Designing a nanobody against Tenebrio molitor odorant-binding protein 16

This site on odorant-binding protein 16 of the mealworm beetle, Tenebrio molitor, poses a problem of mixed chemistry. Its helices and loops set greasy side chains among amides and charges, so a binder must cover nonpolar surface without stranding polar groups away from water.

Target sequence: MRHLVLIVATVIASTQAVLTDKQIQQLQKHTKVCRAETGVSLELIAKARNGDFADDLKLKEHFLCVGKRFGLATESGQIDLHVLRNRVRKATASEEETDNIVSKCVVKKDTPRETFFELSKCIHVNLPDFAPGD

Starting nanobody (VHH): QVQLVETGGGLVQAGGSLRLSCATSGFDIEYFAMGWYRQAPGKERELVASISMFGSTNYADSVKGRFTISRDNAKNTISLEMNSLKPDDTAVYYCNIIFGGGRPRDNWGQGTQVTVSS

This is the structural model for those sequences.
Amino acid sequence: MRHLVLIVATVIASTQAVLTDKQIQQLQKHTKVCRAETGVSLELIAKARNGDFADDLKLKEHFLCVGKRFGLATESGQIDLHVLRNRVRKATASEEETDNIVSKCVVKKDTPRETFFELSKCIHVNLPDFAPGD
Amino acid sequence: QVQLVETGGGLVQAGGSLRLSCATSGFDIEYFAMGWYRQAPGKERELVASISMFGSTNYADSVKGRFTISRDNAKNTISLEMNSLKPDDTAVYYCNIIFGGGRPRDNWGQGTQVTVSS
Repeated sequence: MRHLVLIVATVIASTQAVLTDKQIQQLQKHTKVCRAETGVSLELIAKARNGDFADDLKLKEHFLCVGKRFGLATESGQIDLHVLRNRVRKATASEEETDNIVSKCVVKKDTPRETFFELSKCIHVNLPDFAPGD
Repeated sequence: QVQLVETGGGLVQAGGSLRLSCATSGFDIEYFAMGWYRQAPGKERELVASISMFGSTNYADSVKGRFTISRDNAKNTISLEMNSLKPDDTAVYYCNIIFGGGRPRDNWGQGTQVTVSS
């Protein structure tokens, strides 16, 4: 029971999408560049991919860096709502579901870094099939 | 392109040992969890061992204590040491990338046949 419940909960709450070969290559490329830029550990990244989003500055900077490279954030660090909405739509069944998730997950925080980190957590929980690249 | 090539299978007597190897190209394994799956005739493919990005391992109950998964990020390979082999271990073995929830990448290599005779 516990292992079954954890597997189901992990799939729903902490699951990363099954990626295409192209998306695998994009993700590792951006992850490599952004790890060099921020100094974040692979351990923290691996935990976040499984739903454990540590309150760590380097991890938050990493998510923003990767977000910029995927075009989800502008160079100034602001969420690009047009790009985000388009990417969310690819993982939803309808425009209504898309609008609901975007409105739920785009919440301004004190800094662009915090705003994007909270977006990333919210997407992880609410849209397990979301892929950050095109 | 992402490619995974399994080797090291063969015919072995019960109680014997084999070491499987997975050579990968087109991506760096250090950024992904990896695993070994197997598929026996007439059965669904099952995960037998996994290893996280940071080296944490997990095993199916049927192989615990007998199989050991390892990764070599510098060589871009993963391995499966199989000891105390049983006829029930007879299967085609596949390596793959593991995403969240234990879900494998949708593409599979040719696999490597392991046959354990009594």

All structures, and all verdicts on whether an edit strengthens, weakens or preserves binding, are computed rather than measured. Residues are numbered sequentially along each chain, not by an antibody scheme. Each round makes an edit to the baseline, the best binder so far, and only improvements are carried forward.

1. Q: Is F99G, in CDR3, predicted to be affinity-enhancing, affinity-reducing or neutral? A: Affinity-reducing. Binder Phe99 rests against target Val18, Leu19 and Ile24, whereas glycine only grazes target Gln16. Uncovering that nonpolar patch probably explains the drop, though the salt bridge from binder Glu30 to target Arg35 also disappears.

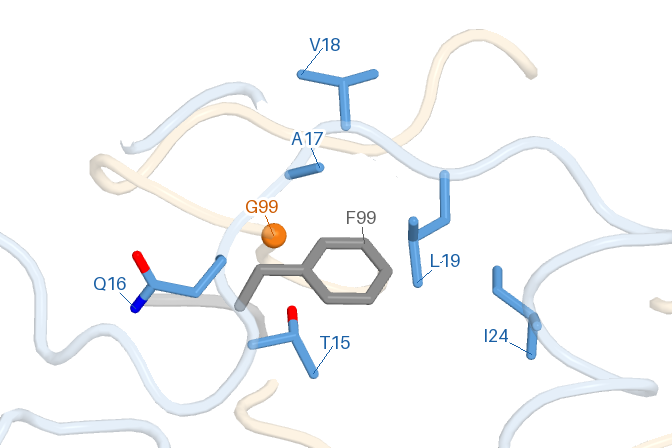
F99G near target Gln16, Val18, Leu19 and Ile24, with the old side chain gray, the new one orange and target residues blue. These views use one predicted model apiece and draw its polar contacts as dashes; some don't hold up in repeat predictions, and the text doesn't count them.

2. Q: Which predicted bin fits F27Y, in CDR1: stronger binder, weaker binder or no change? A: Weaker binder, by a wide margin. Binder Phe27 lies against target Ile24, but the tyrosine variant cannot be placed reliably on the target. The added hydroxyl may lack room or a polar partner.

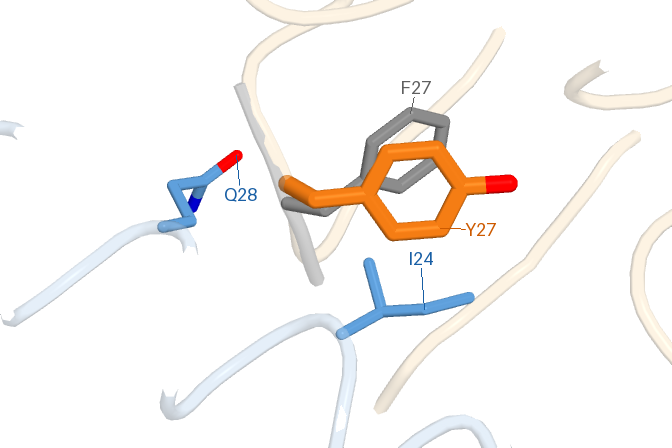
F27Y beside target Ile24 and Gln28.

3. Q: Is the CDR1 variant E30D expected to bind more tightly than the baseline? A: No, predicted binding is essentially unchanged. Binder Glu30 forms a salt bridge with target Arg35, while the shorter aspartate merely brushes target Leu42. That bridge appears dispensable.

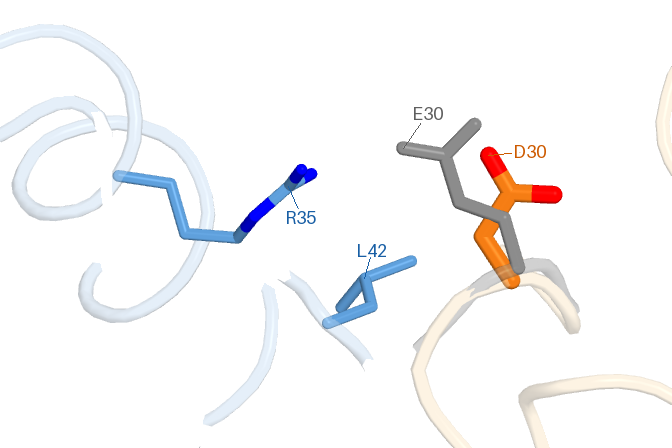
E30D with target Arg35 and Leu42.

4. Q: Does F99K, in CDR3, enhance, reduce or preserve modelled affinity? A: It reduces it sharply. Phenylalanine covers target Val18, Leu19 and Ile24, and with lysine no dependable complex emerges. Burying a charge among those hydrocarbon side chains is probably costly.

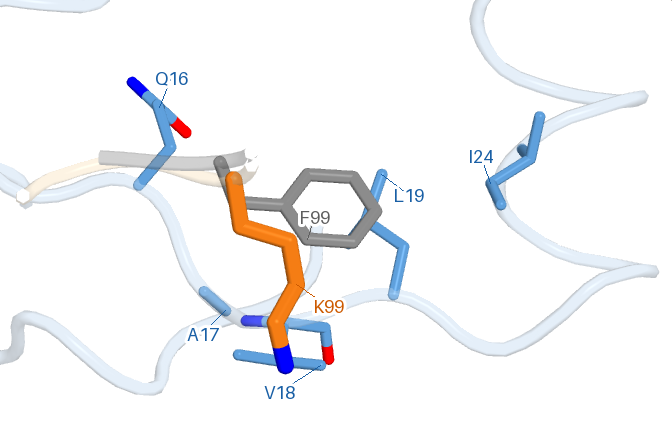
F99K laid onto the earlier design's pose, near target Val18, Leu19 and Ile24.

5. Q: How does the prediction sort F99M: stronger binder, weaker binder or no change? A: Weaker binder. Methionine keeps this CDR3 position's contacts with target Val18, Leu19 and Ile24, but binder Phe27 loses touch with Ile24. Greasiness alone seems insufficient, and a flat, rigid ring may support the surrounding packing better.

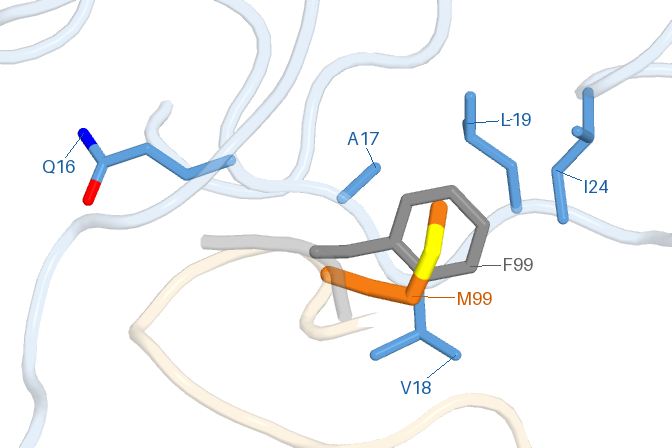
F99M with target Val18, Leu19 and Ile24.

6. Q: Does the CDR1 variant A33S bind more tightly than the baseline in the model? A: Yes, and it becomes the baseline. Neither alanine nor serine holds a steady target contact, but the binder shifts its seating. Its Val2 gains a backbone hydrogen bond to target Asp21, its Met53 reaches target Ile45 and its Asp106 meets target Val18, while its Glu30 loses the salt bridge. The benefit is presumably indirect.

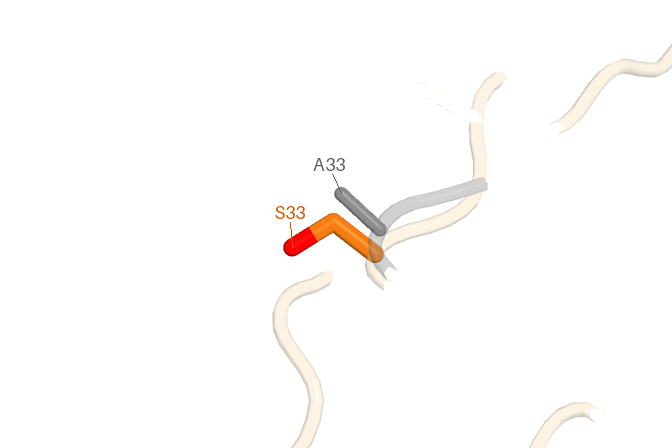
A33S, with no target residue close enough to draw.

7. Q: Is Y31Q, in CDR1, computed to be affinity-enhancing, affinity-reducing or neutral? A: Affinity-reducing. Binder Tyr31 spans target Gln28, Thr31, Lys32 and Leu42. Glutamine keeps the backbone hydrogen bond to target Arg49 and adds a bond to the Gln28 backbone, but gives up Lys32 and Leu42. Binder Val2 also loses its bond to target Asp21. The new bond apparently cannot replace the ring's broad coverage.

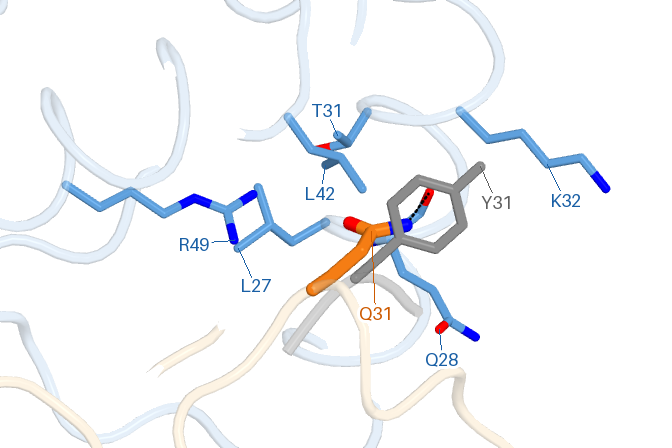
Y31Q among target Gln28, Thr31, Lys32, Leu42 and Arg49.

8. Q: Where does R105S, in CDR3, fall in the prediction: stronger binder, weaker binder or no change? A: Weaker binder. Binder Arg105 forms a salt bridge with target Asp21, whereas serine only skims target Val18 and Ile24. Binder Asn107 picks up a hydrogen bond to Asp21 and binder Ile97 meets Ile24, seemingly too little to compensate.

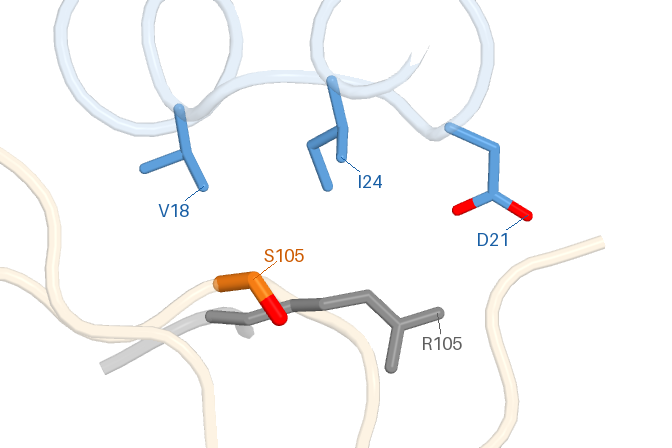
R105S with target Val18, Asp21 and Ile24.

9. Q: Is the R105Y variant predicted to bind more tightly than the baseline? A: Yes, and the edit is carried forward with A33S. Tyrosine trades the salt bridge for a hydrogen bond to target Asp21 and lies against both Asp21 and Ile24. Binder Ile97 also meets target Ile24, and binder Phe99 exchanges target Val18 for Leu27 and Arg49. A ring with a hydroxyl plausibly suits this boundary between acidic and nonpolar surface.

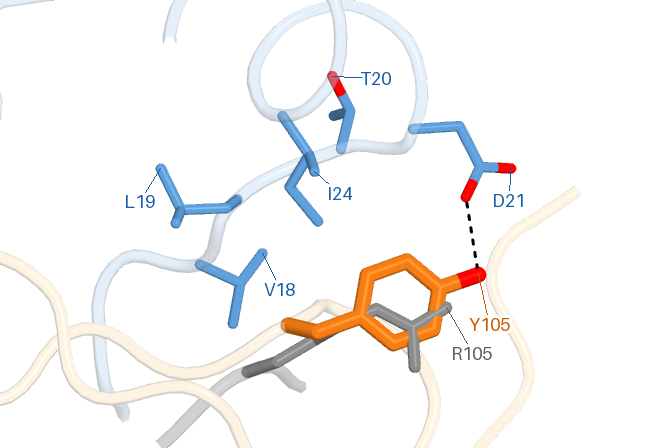
R105Y beside target Thr20, Asp21 and Ile24.

10. Q: Does E30I, in CDR1, enhance, reduce or preserve computed affinity? A: It reduces it. Glutamate and isoleucine alike make only glancing contact with target Leu42, and the variant even gains contacts elsewhere, so the contacts do not explain the loss. Since aspartate is tolerated, this position may prefer a polar or acidic side chain.

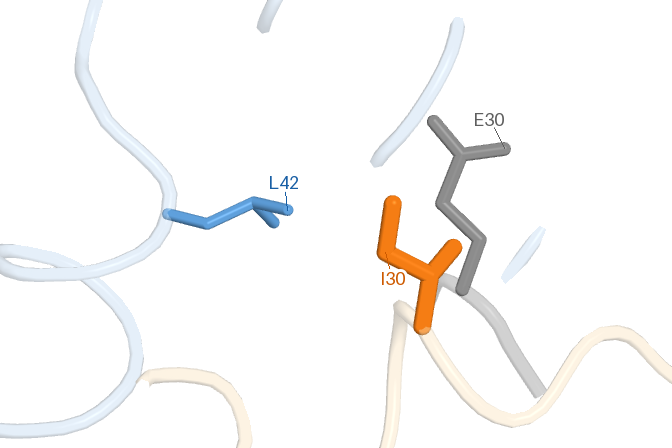
E30I near target Leu42.

11. Q: Which predicted bin takes I97Y, in CDR3: stronger binder, weaker binder or no change? A: A much weaker binder. Binder Ile97 sits against target Ile24, and the variant finds no convincing bound arrangement. Tyrosine is probably too bulky where several binder side chains already converge.

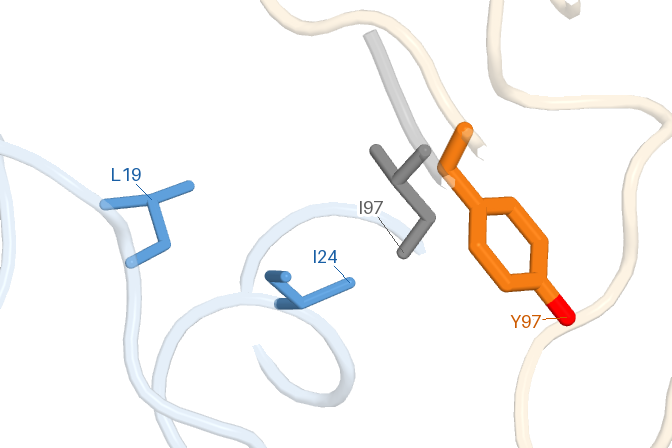
I97Y with target Leu19 and Ile24.

12. Q: Is the CDR3 variant Y105D expected to bind more tightly than the baseline? A: No; predicted binding is far weaker. Binder Tyr105 hydrogen-bonds to target Asp21 and covers Ile24, while the aspartate variant has no trustworthy placement. Losing the ring and setting one acid beside another are the likely causes.

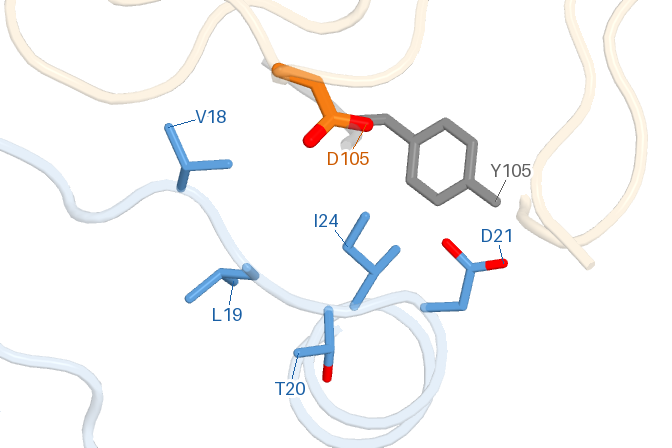
Y105D near target Thr20, Asp21 and Ile24.

13. Q: Is F27V, in CDR1, modelled as affinity-enhancing, affinity-reducing or neutral? A: Affinity-reducing. Valine still touches target Ile24, but binder Ile97 loses that residue and binder Pro104 loses target Val18. With tyrosine also disfavored, this position seems to need both phenylalanine's size and its nonpolar tip.

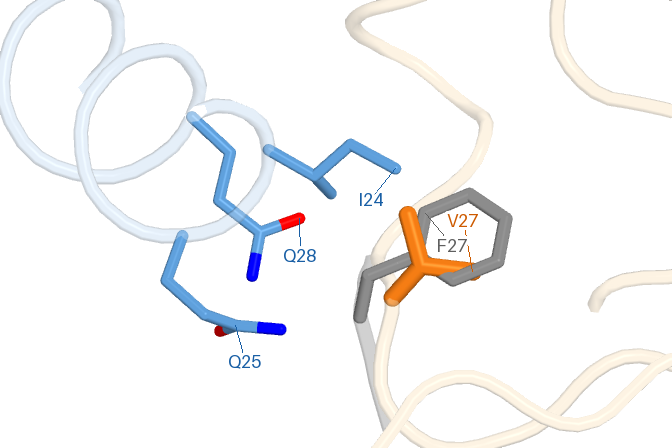
F27V beside target Ile24, Gln25 and Gln28.

14. Q: How does the prediction sort G26L, in CDR1: stronger binder, weaker binder or no change? A: A far weaker binder. The backbone hydrogen bond to target Gln25 survives, but binder Val2 loses its bond to target Asp21 and its contact with Ile24. Leucine may crowd the binder's N-terminus or strain a turn that glycine adopts easily.

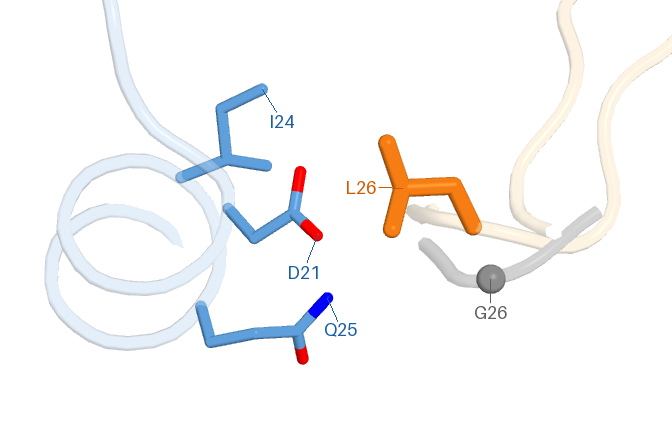
G26L with target Asp21, Ile24 and Gln25.

15. Q: Does the CDR3 variant F99Y bind more tightly than the baseline in the model? A: No, modelled binding is about the same, so phenylalanine stays. Both rings contact target Leu19, Leu27 and Arg49. Alongside the earlier edits here, this suggests that the ring matters and the hydroxyl is merely tolerated.

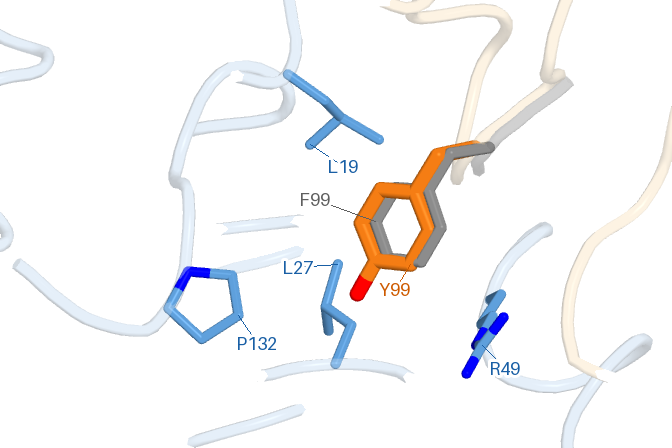
F99Y among target Leu19, Leu27, Arg49 and Pro132.

16. Q: Does D106F, in CDR3, enhance, reduce or preserve predicted affinity? A: It reduces it. Binder Asp106 touches target Val18 and forms a backbone-to-backbone hydrogen bond with Leu19, whereas phenylalanine scarcely reaches target Leu19 and Thr20. Binder Phe99 changes partners and binder Ile97 loses target Ile24, suggesting that the added bulk displaces the loop.

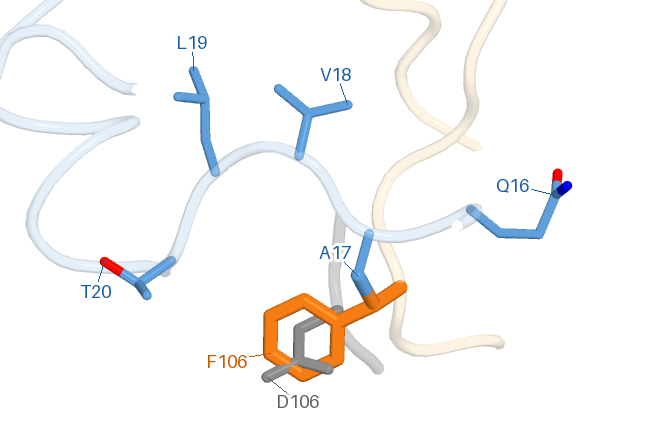
D106F near target Val18, Leu19 and Thr20.

17. Q: Which predicted bin fits F54Y, in CDR2: stronger binder, weaker binder or no change? A: Stronger binder, and the edit is kept. Both rings rest on target Glu43 and Ala46, so the contacts leave the gain unexplained. A hydroxyl may suit the polar surroundings of Glu43, though no new hydrogen bond appears.

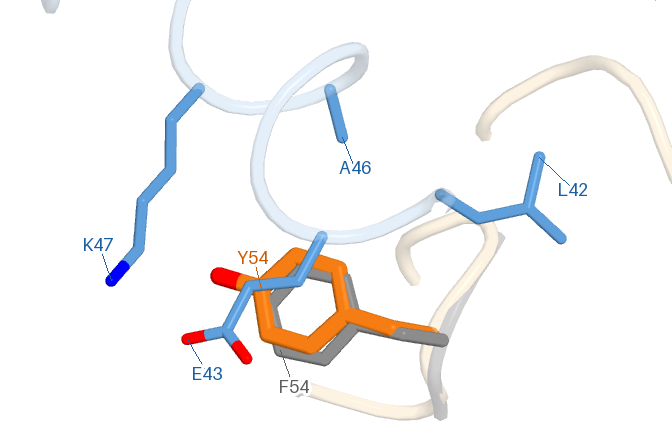
F54Y beside target Glu43 and Ala46.

The best design overall combines A33S, R105Y and F54Y. It is predicted to bind far better than the starting nanobody, and its interface is modelled with confidence.

Final sequence: QVQLVETGGGLVQAGGSLRLSCATSGFDIEYFSMGWYRQAPGKERELVASISMYGSTNYADSVKGRFTISRDNAKNTISLEMNSLKPDDTAVYYCNIIFGGGRPYDNWGQGTQVTVSS

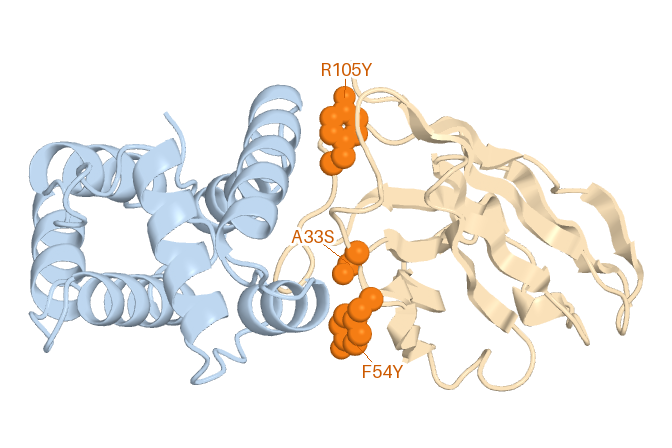
The whole final complex, with the target pale blue, the binder pale orange and side chains that differ from the start as orange spheres.

The predictions favor a closely fitted nonpolar cluster around target Ile24, built from binder Val2, Phe27, Phe32, Ile97 and Tyr105. Among the residues tried, they prefer phenylalanine at binder position 27, isoleucine at 97 and tyrosine at 105, where it also hydrogen-bonds to target Asp21. Binder position 99 does best with an aromatic ring against target Leu19, Leu27 and Arg49.

Around that core, they favor broad coverage of target Gln28, Thr31 and Lys32 by binder Tyr31, and binder Tyr54 over target Glu43 and Ala46. Binder Ser33 appears to help indirectly, while binder Pro104 and Asp106 pair their backbones with target Leu19. Neither starting salt bridge appears essential.

On the binder, the predictions argue against bulky replacements at 26, 97 and 106, a hydroxyl at 27, loss of the ring at 27, 31 or 99, a small or acidic residue at 105, and a greasy one at 30.